# Tuning a nanobody against a DUF4357 domain

The target is a DUF4357 domain-containing protein from Bacillota, and the sequence used here may be just one domain of it. The binder is a nanobody (VHH) of 112 residues.

Target sequence: MTVNAKCKRSSEGYIVLHGSVINSKTNEKTCSGVAKKARDRAKVDENNVLLEDVLFSSPSAASMFVTGASSNGYTAWKTADGKTLKDVETSEANEL

Starting nanobody: EVQLVESGGGLVQAGGSLRLSCVASGIDLEYQYMAWYRQPPGNERDWVATILYRRIKYADSVKGRFTVSRDNAKNTLYLQMNSLEPEDTATYYCWDYDMEIWGQGTLVTVSS

Backbone model:
């Protein structure tokens, strides 16, 4: 599933930014844990546009929050030039 | 159903080594935000280590003695514990931060 959402990586984790469109349908079989709880509490407008930023400890929880289903956040989140989060973090580890 | 099962605990003399396993089912561990915790007898659960993809962090009390690793083909998280001391005696748990589930725990007893 593809939705219009933005995620910011910070020292505190992965922030889904307000203005992101959150999928209204929750897959009850694959969406659980912190993402499910966050979806239950999310403040969205009538078009499911997120009204407040939401912080997650992992990119997969952030991605699941947006999509409502099991999601690999390391391939789902991409930079503006199309590199996956997996590519970015692999490059950072190799620079050590 | 998502489950985590720890194993590998037992009785070991001070200075010894053990490797703990946490086998997951129902999820792929590779991309999960996972941790090892331990609960000494009569105390609260204490954080030991975390792993998020390739980033691993350790509590100061275990740095240099404990090593976390993951075998993606076996969907298993490991905790290699070296130079064990009696203070390491505890029930060890794996934790998935994303799914908010614990394993059942595995007891490690370190004798002097």

Numbering runs sequentially along each chain, without an antibody scheme. All structures and binding effects described here come from computation, and none has been measured at the bench.

The site spans helices, strands and loops. In the starting model, the nanobody's CDR1 meets target Ser57, Asn72, Tyr74 and Lys86. CDR2 lies against Ser58, Pro59, Tyr74 and Lys86 and reaches Tyr14 and Glu89, while CDR3 touches Ser32, Val34, Lys37 and Ser58. Every mutation is in the nanobody, and each variant is made from, and compared with, the best design so far.

## Variant 1: Y31K, R54Q, R55Y

Together these mutations are predicted to destabilize the complex. In the starting design, binder Tyr31 packs against target Asn72 and Tyr74 and hydrogen-bonds to Lys86. Binder Arg55 hydrogen-bonds to target Tyr14 and forms a salt bridge with Glu89, whereas Arg54 only grazes Thr90. The variant cannot be placed reliably, so its contacts are unknown, but it gives up two well-engaged side chains at once.

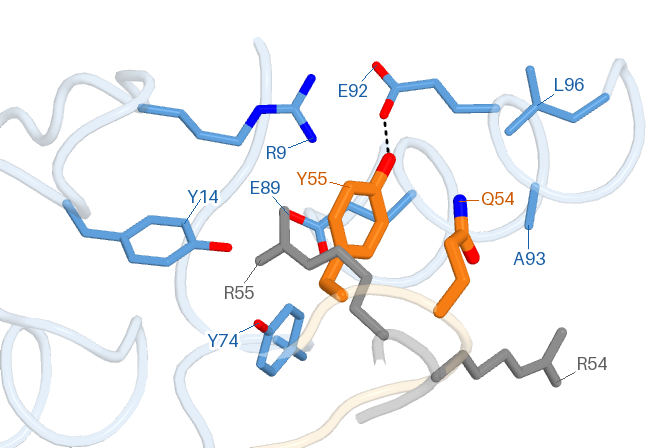
R55Y and R54Q near target Tyr14, Glu89 and Ala93, with old side chains in gray, new ones in orange and target residues in blue. Here and below, any dashes link polar atoms that lie close in one sampled model; the text follows the consensus of the predictions, so the two can differ.

## Variant 2: Y31K, R55W

The predicted effect is negative, again without a trustworthy pose. Tryptophan cannot replace the charge that binder Arg55 offers target Glu89, and a lysine at binder position 31 could repel target Lys86. Either might explain the loss.

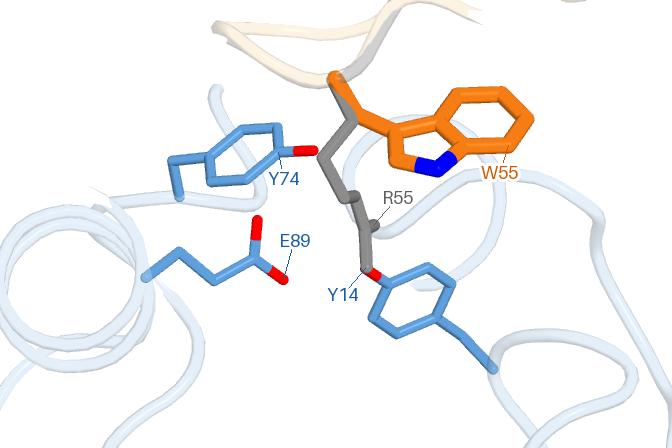
R55W, overlaid on the earlier design's pose, with target Tyr14, Tyr74 and Glu89.

## Variant 3: R54L

This mutation is predicted to stabilize the complex and is carried forward. Where the arginine only brushed target Thr90, leucine packs against it, and binder Tyr53 gains a hydrogen bond to the same threonine. A compact, nonpolar side chain seems to suit this helix face better than a long, charged one.

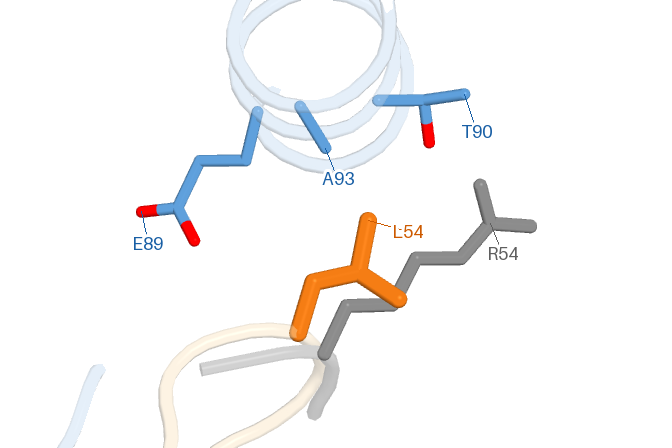
R54L beside target Glu89, Thr90 and Ala93.

## Variant 4: Y31H, L54G, R55K

The predicted effect is strongly negative, and no dependable pose emerges. Glycine removes the side chain that packed on target Thr90, and histidine shortens the ring that reached target Lys86. Binder Arg55 sits near the like-charged target Arg9, but lysine keeps that charge while losing the guanidinium group that served Tyr14 and Glu89. The three effects cannot be separated.

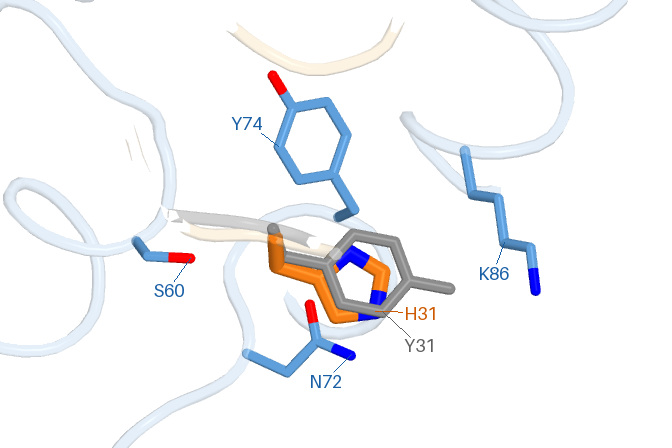
Y31H, overlaid on the earlier design's pose, with target Asn72, Tyr74 and Lys86.

## Variant 5: Y33F, Y53F

This pair is predicted to stabilize the complex, giving a new best design so far. Binder Phe33 packs on target Ser57 just as the tyrosine did. Binder Phe53 loses the hydrogen bond to target Thr90, but stays against Tyr74 and Lys86 and adds packing on Glu89. The ring probably matters more than the hydroxyl here, although neither mutation is tested alone.

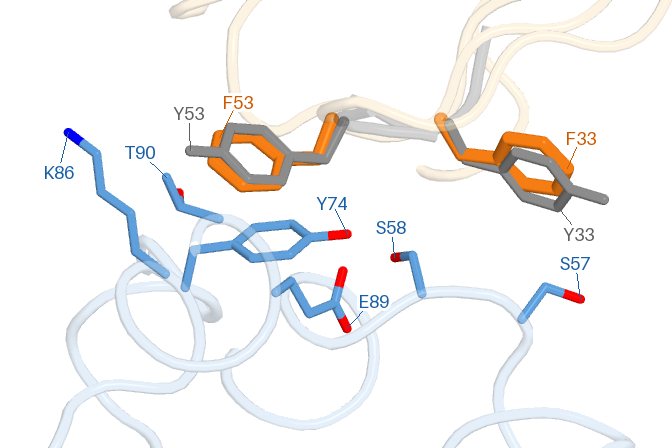
Y53F and Y33F with target Ser57, Tyr74, Lys86, Glu89 and Thr90.

## Variant 6: F33L, L54G

These mutations are predicted to destabilize the complex. Binder Leu33 still touches target Ser57. Binder Leu54, which by now packs on both Thr90 and Ala93 of the target, gives way to a glycine with no lasting contact. That lost packing is the more visible cause, though losing the ring at 33 may contribute.

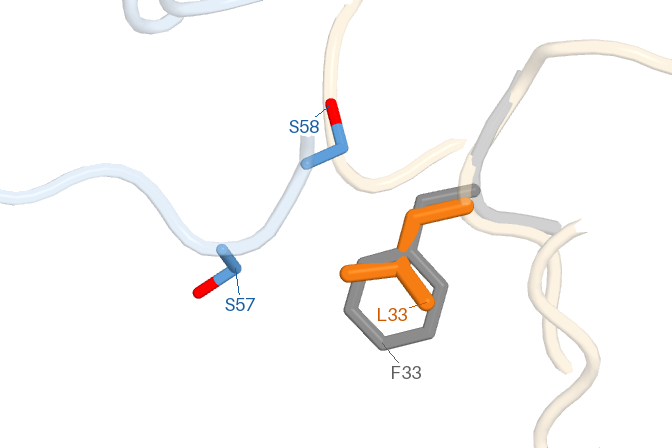
F33L next to target Ser57 and Ser58.

## Variant 7: F53I, Y97H

Here the predicted effect is strongly negative, and the binding pose is uncertain. Binder Phe53 had covered target Tyr74, Lys86 and Glu89, a spread that a branched isoleucine may be unable to match. Binder Tyr97 had only skimmed target Val34, but its replacement could also play a part.

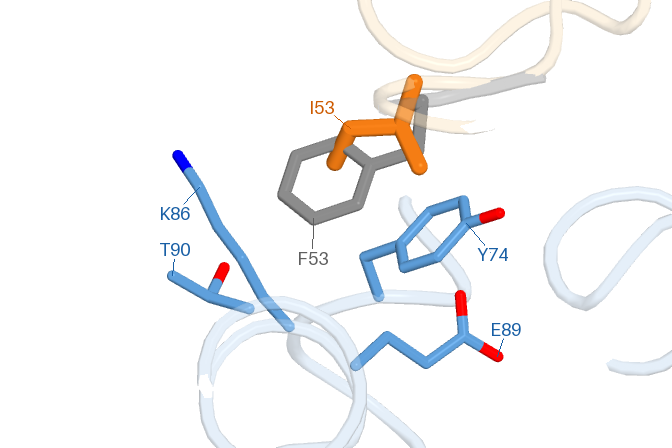
F53I among target Tyr74, Lys86, Glu89 and Thr90.

## Variant 8: L54R

Restoring the arginine is predicted to destabilize the complex. It packs on target Ala93 but loses Thr90, whereas leucine covers both. This mirrors variant 3, so two single mutations now point to leucine at binder position 54.

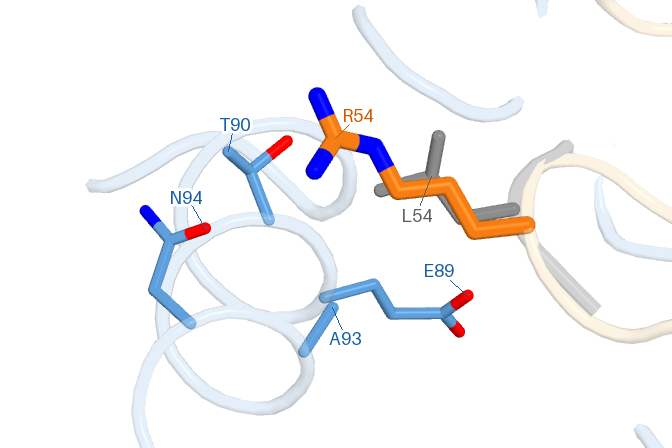
L54R with target Glu89, Thr90, Ala93 and Asn94.

## Variant 9: F53V, E100Q

The pair is predicted to destabilize the complex greatly, leaving no reliable pose. Valine is much smaller than the ring it replaces at binder position 53. Binder Glu100 had packed on target Gly33 and Val34 and paired with Lys37, and neutral glutamine cannot keep that salt bridge.

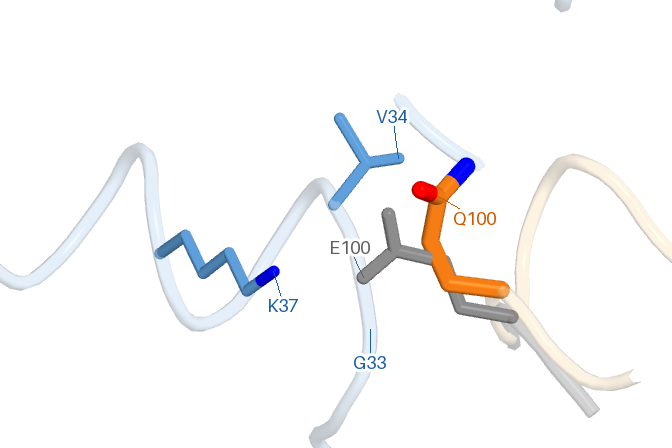
E100Q near target Gly33, Val34 and Lys37.

## Variant 10: F53V, Y97Q

The predicted effect is again strongly negative, with the pose unresolved. Binder Glu100 is intact this time, so losing its charge is not required for such a drop. All three variants with an aliphatic residue at binder position 53 fare badly, suggesting a need for the ring, though each carries a second mutation.

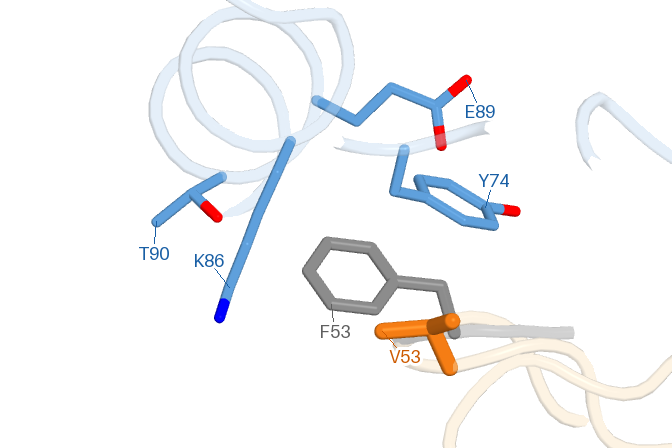
F53V with target Tyr74, Lys86, Glu89 and Thr90.

## Variant 11: Y31T, E100D

This combination has a negative predicted effect. Binder Thr31 keeps target Asn72 and gains a backbone hydrogen bond to Ser60, but no longer reaches Tyr74 or Lys86. Binder Asp100 retains the salt bridge to target Lys37 while leaving Gly33 and Val34. Elsewhere, binder Tyr97 settles onto target Val34 and Ser57, but Leu54 comes off Thr90 and Ala93, as though the nanobody had tilted.

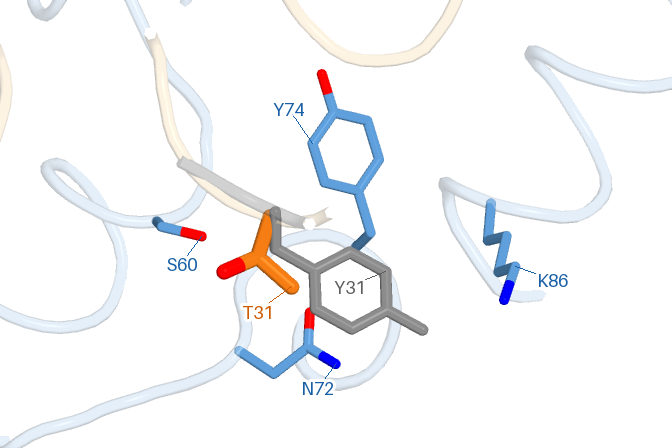
Y31T beside target Ser60, Asn72, Tyr74 and Lys86.

## Variant 12: I56T, E100D

These mutations are predicted to stabilize the complex, and both are kept. Binder position 56 has no persistent target contact before or after. Binder Asp100 again holds target Lys37, and Tyr97 packs on target Val34 and Ser57, now also hydrogen-bonding to the Ser57 backbone. Since Tyr97 gains contacts in both aspartate variants, the shorter acid may let CDR3 sit closer. That makes Y31T the likelier liability in variant 11, although I56T may be helping here.

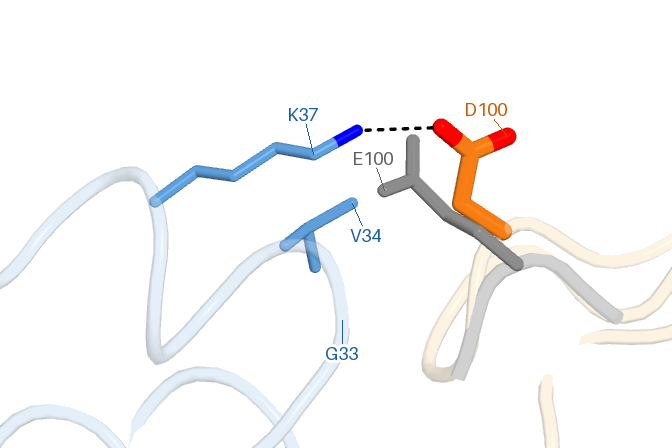
E100D with target Gly33, Val34 and Lys37.

## Variant 13: Y31W, L52I, Y97K

The trio is predicted to destabilize the complex severely. Binder Trp31 packs on target Asn72, Tyr74 and Lys86 but lacks the hydrogen bond to Lys86. Binder Ile52 keeps target Ser58 and loses Pro59 and Tyr74, perhaps because it branches closer to the backbone than leucine. Binder Lys97 packs on and hydrogen-bonds to target Ser57, but gives up Val34 and Ser58. All three CDRs lose something.

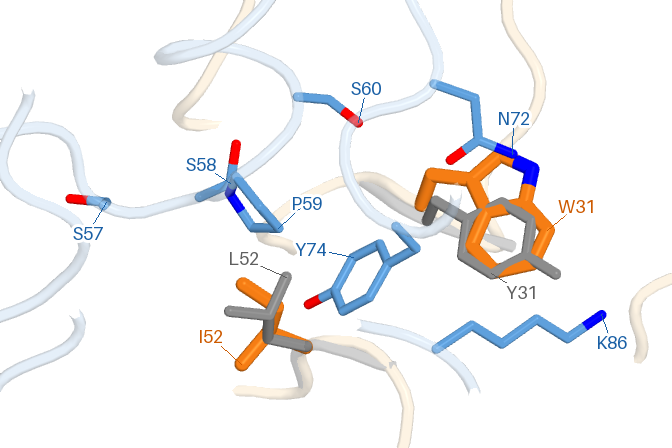
Y31W and L52I with target Ser58, Pro59, Asn72, Tyr74 and Lys86.

## Variant 14: D28S, F33Y, M34L

The predicted effect is positive, and this becomes the best design so far. Binder positions 28 and 34 make no sustained target contact, and Tyr33 packs on target Ser57 as phenylalanine did. The contacts do not explain the gain, which might involve the shape of CDR1.

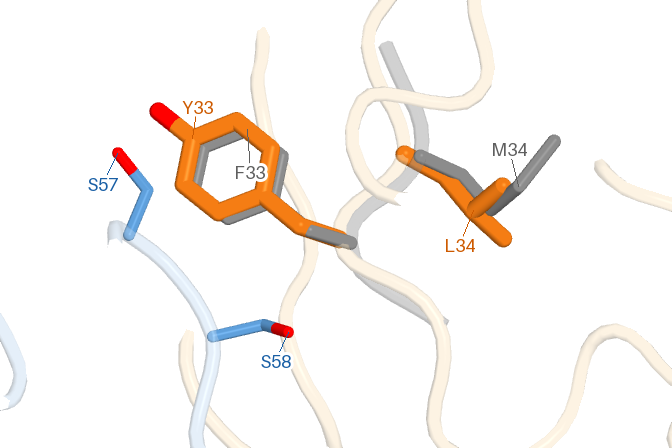
F33Y and M34L with target Ser57 and Ser58.

## Variant 15: L54V, Y97S

These mutations are predicted to destabilize the complex substantially. Binder Val54 keeps target Ala93 but loses Thr90. Binder Tyr97 had been packing on target Val34, Phe56, Ser57 and Ser58 and hydrogen-bonding to the Ser57 backbone, whereas serine only grazes Val34 and Ser57. Neighboring binder Asp98 also loses a hydrogen bond to the backbone of target Ala61. Both replacements seem too small for their places.

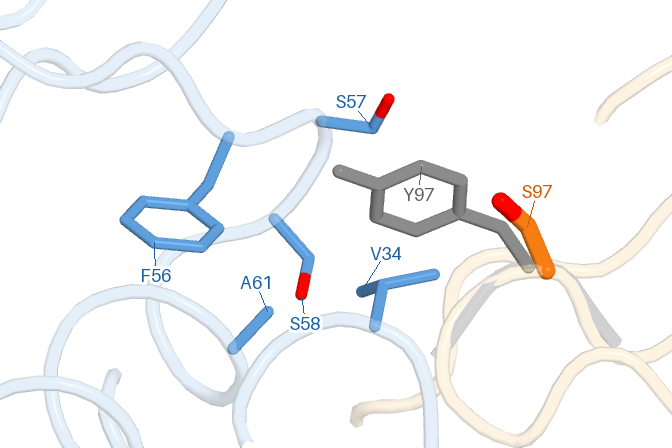
Y97S with target Val34, Phe56, Ser57, Ser58 and Ala61.

## Variant 16: D98R

On its own, this mutation has a strongly negative predicted effect. Binder Asp98 makes a backbone-to-backbone hydrogen bond with target Val34 and further hydrogen bonds to Ser58 and the backbone of Ala61. It sits near the start of a helix, where exposed amides typically welcome a carboxylate. Arginine reverses the charge and adds bulk, which probably explains why no credible pose is found.

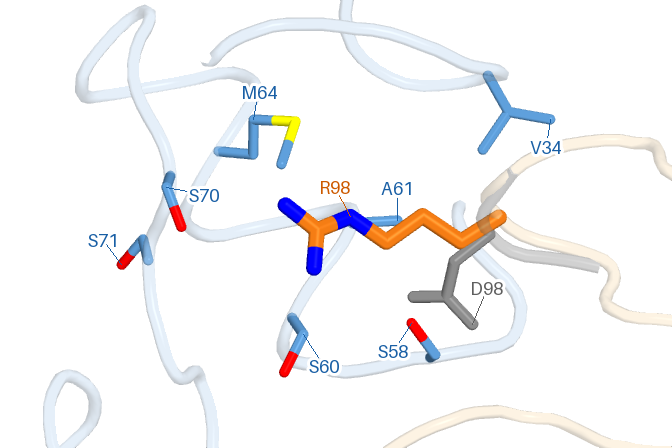
D98R, overlaid on the earlier design's pose, with target Val34, Ser58, Ser60 and Ala61.

## The final design

The best design overall is variant 14, which carries D28S, M34L, Y53F, R54L, I56T and E100D relative to the start. Its complex is predicted to be far more stable than the starting one, and its interface is modelled with confidence.

Final nanobody: EVQLVESGGGLVQAGGSLRLSCVASGISLEYQYLAWYRQPPGNERDWVATILFLRTKYADSVKGRFTVSRDNAKNTLYLQMNSLEPEDTATYYCWDYDMDIWGQGTLVTVSS

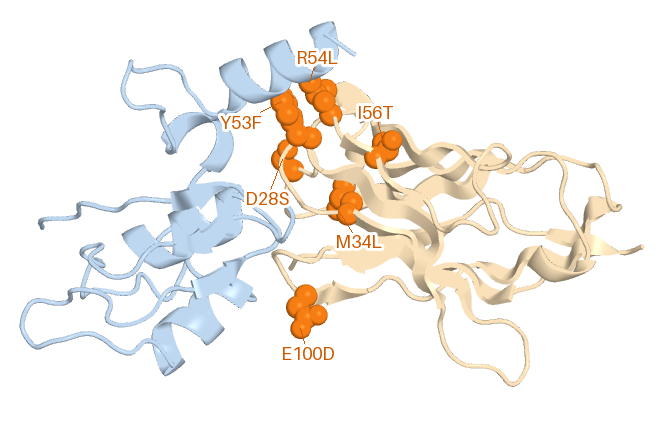
The whole final complex, with the target in pale blue, the binder in pale orange and the side chains that differ from the start as orange spheres.

## What this target wants

The clearest predicted preferences, backed by single mutations, are leucine over arginine at binder position 54, covering target Thr90 and Ala93, and aspartate over arginine at 98, hydrogen-bonding to target Ser58 and Ala61.

The rest is inferred from combined mutations. Around target Tyr74, the predictions favor binder Tyr31 with its hydrogen bond to Lys86, leucine at 52 and an aromatic ring at 53, with phenylalanine in the best design. They also favor binder Tyr97 against target Val34 and Phe56 to Ser58, and either tyrosine or phenylalanine at 33 against Ser57. Two salt bridges complete the interface, from binder Arg55 to target Glu89 and from binder Asp100 to target Lys37.

The predictions argue against shrinking binder residues 53, 54 or 97, replacing Tyr31, or removing the charges at 55, 98 and 100. Above all, they favor keeping a large positive side chain out of position 98.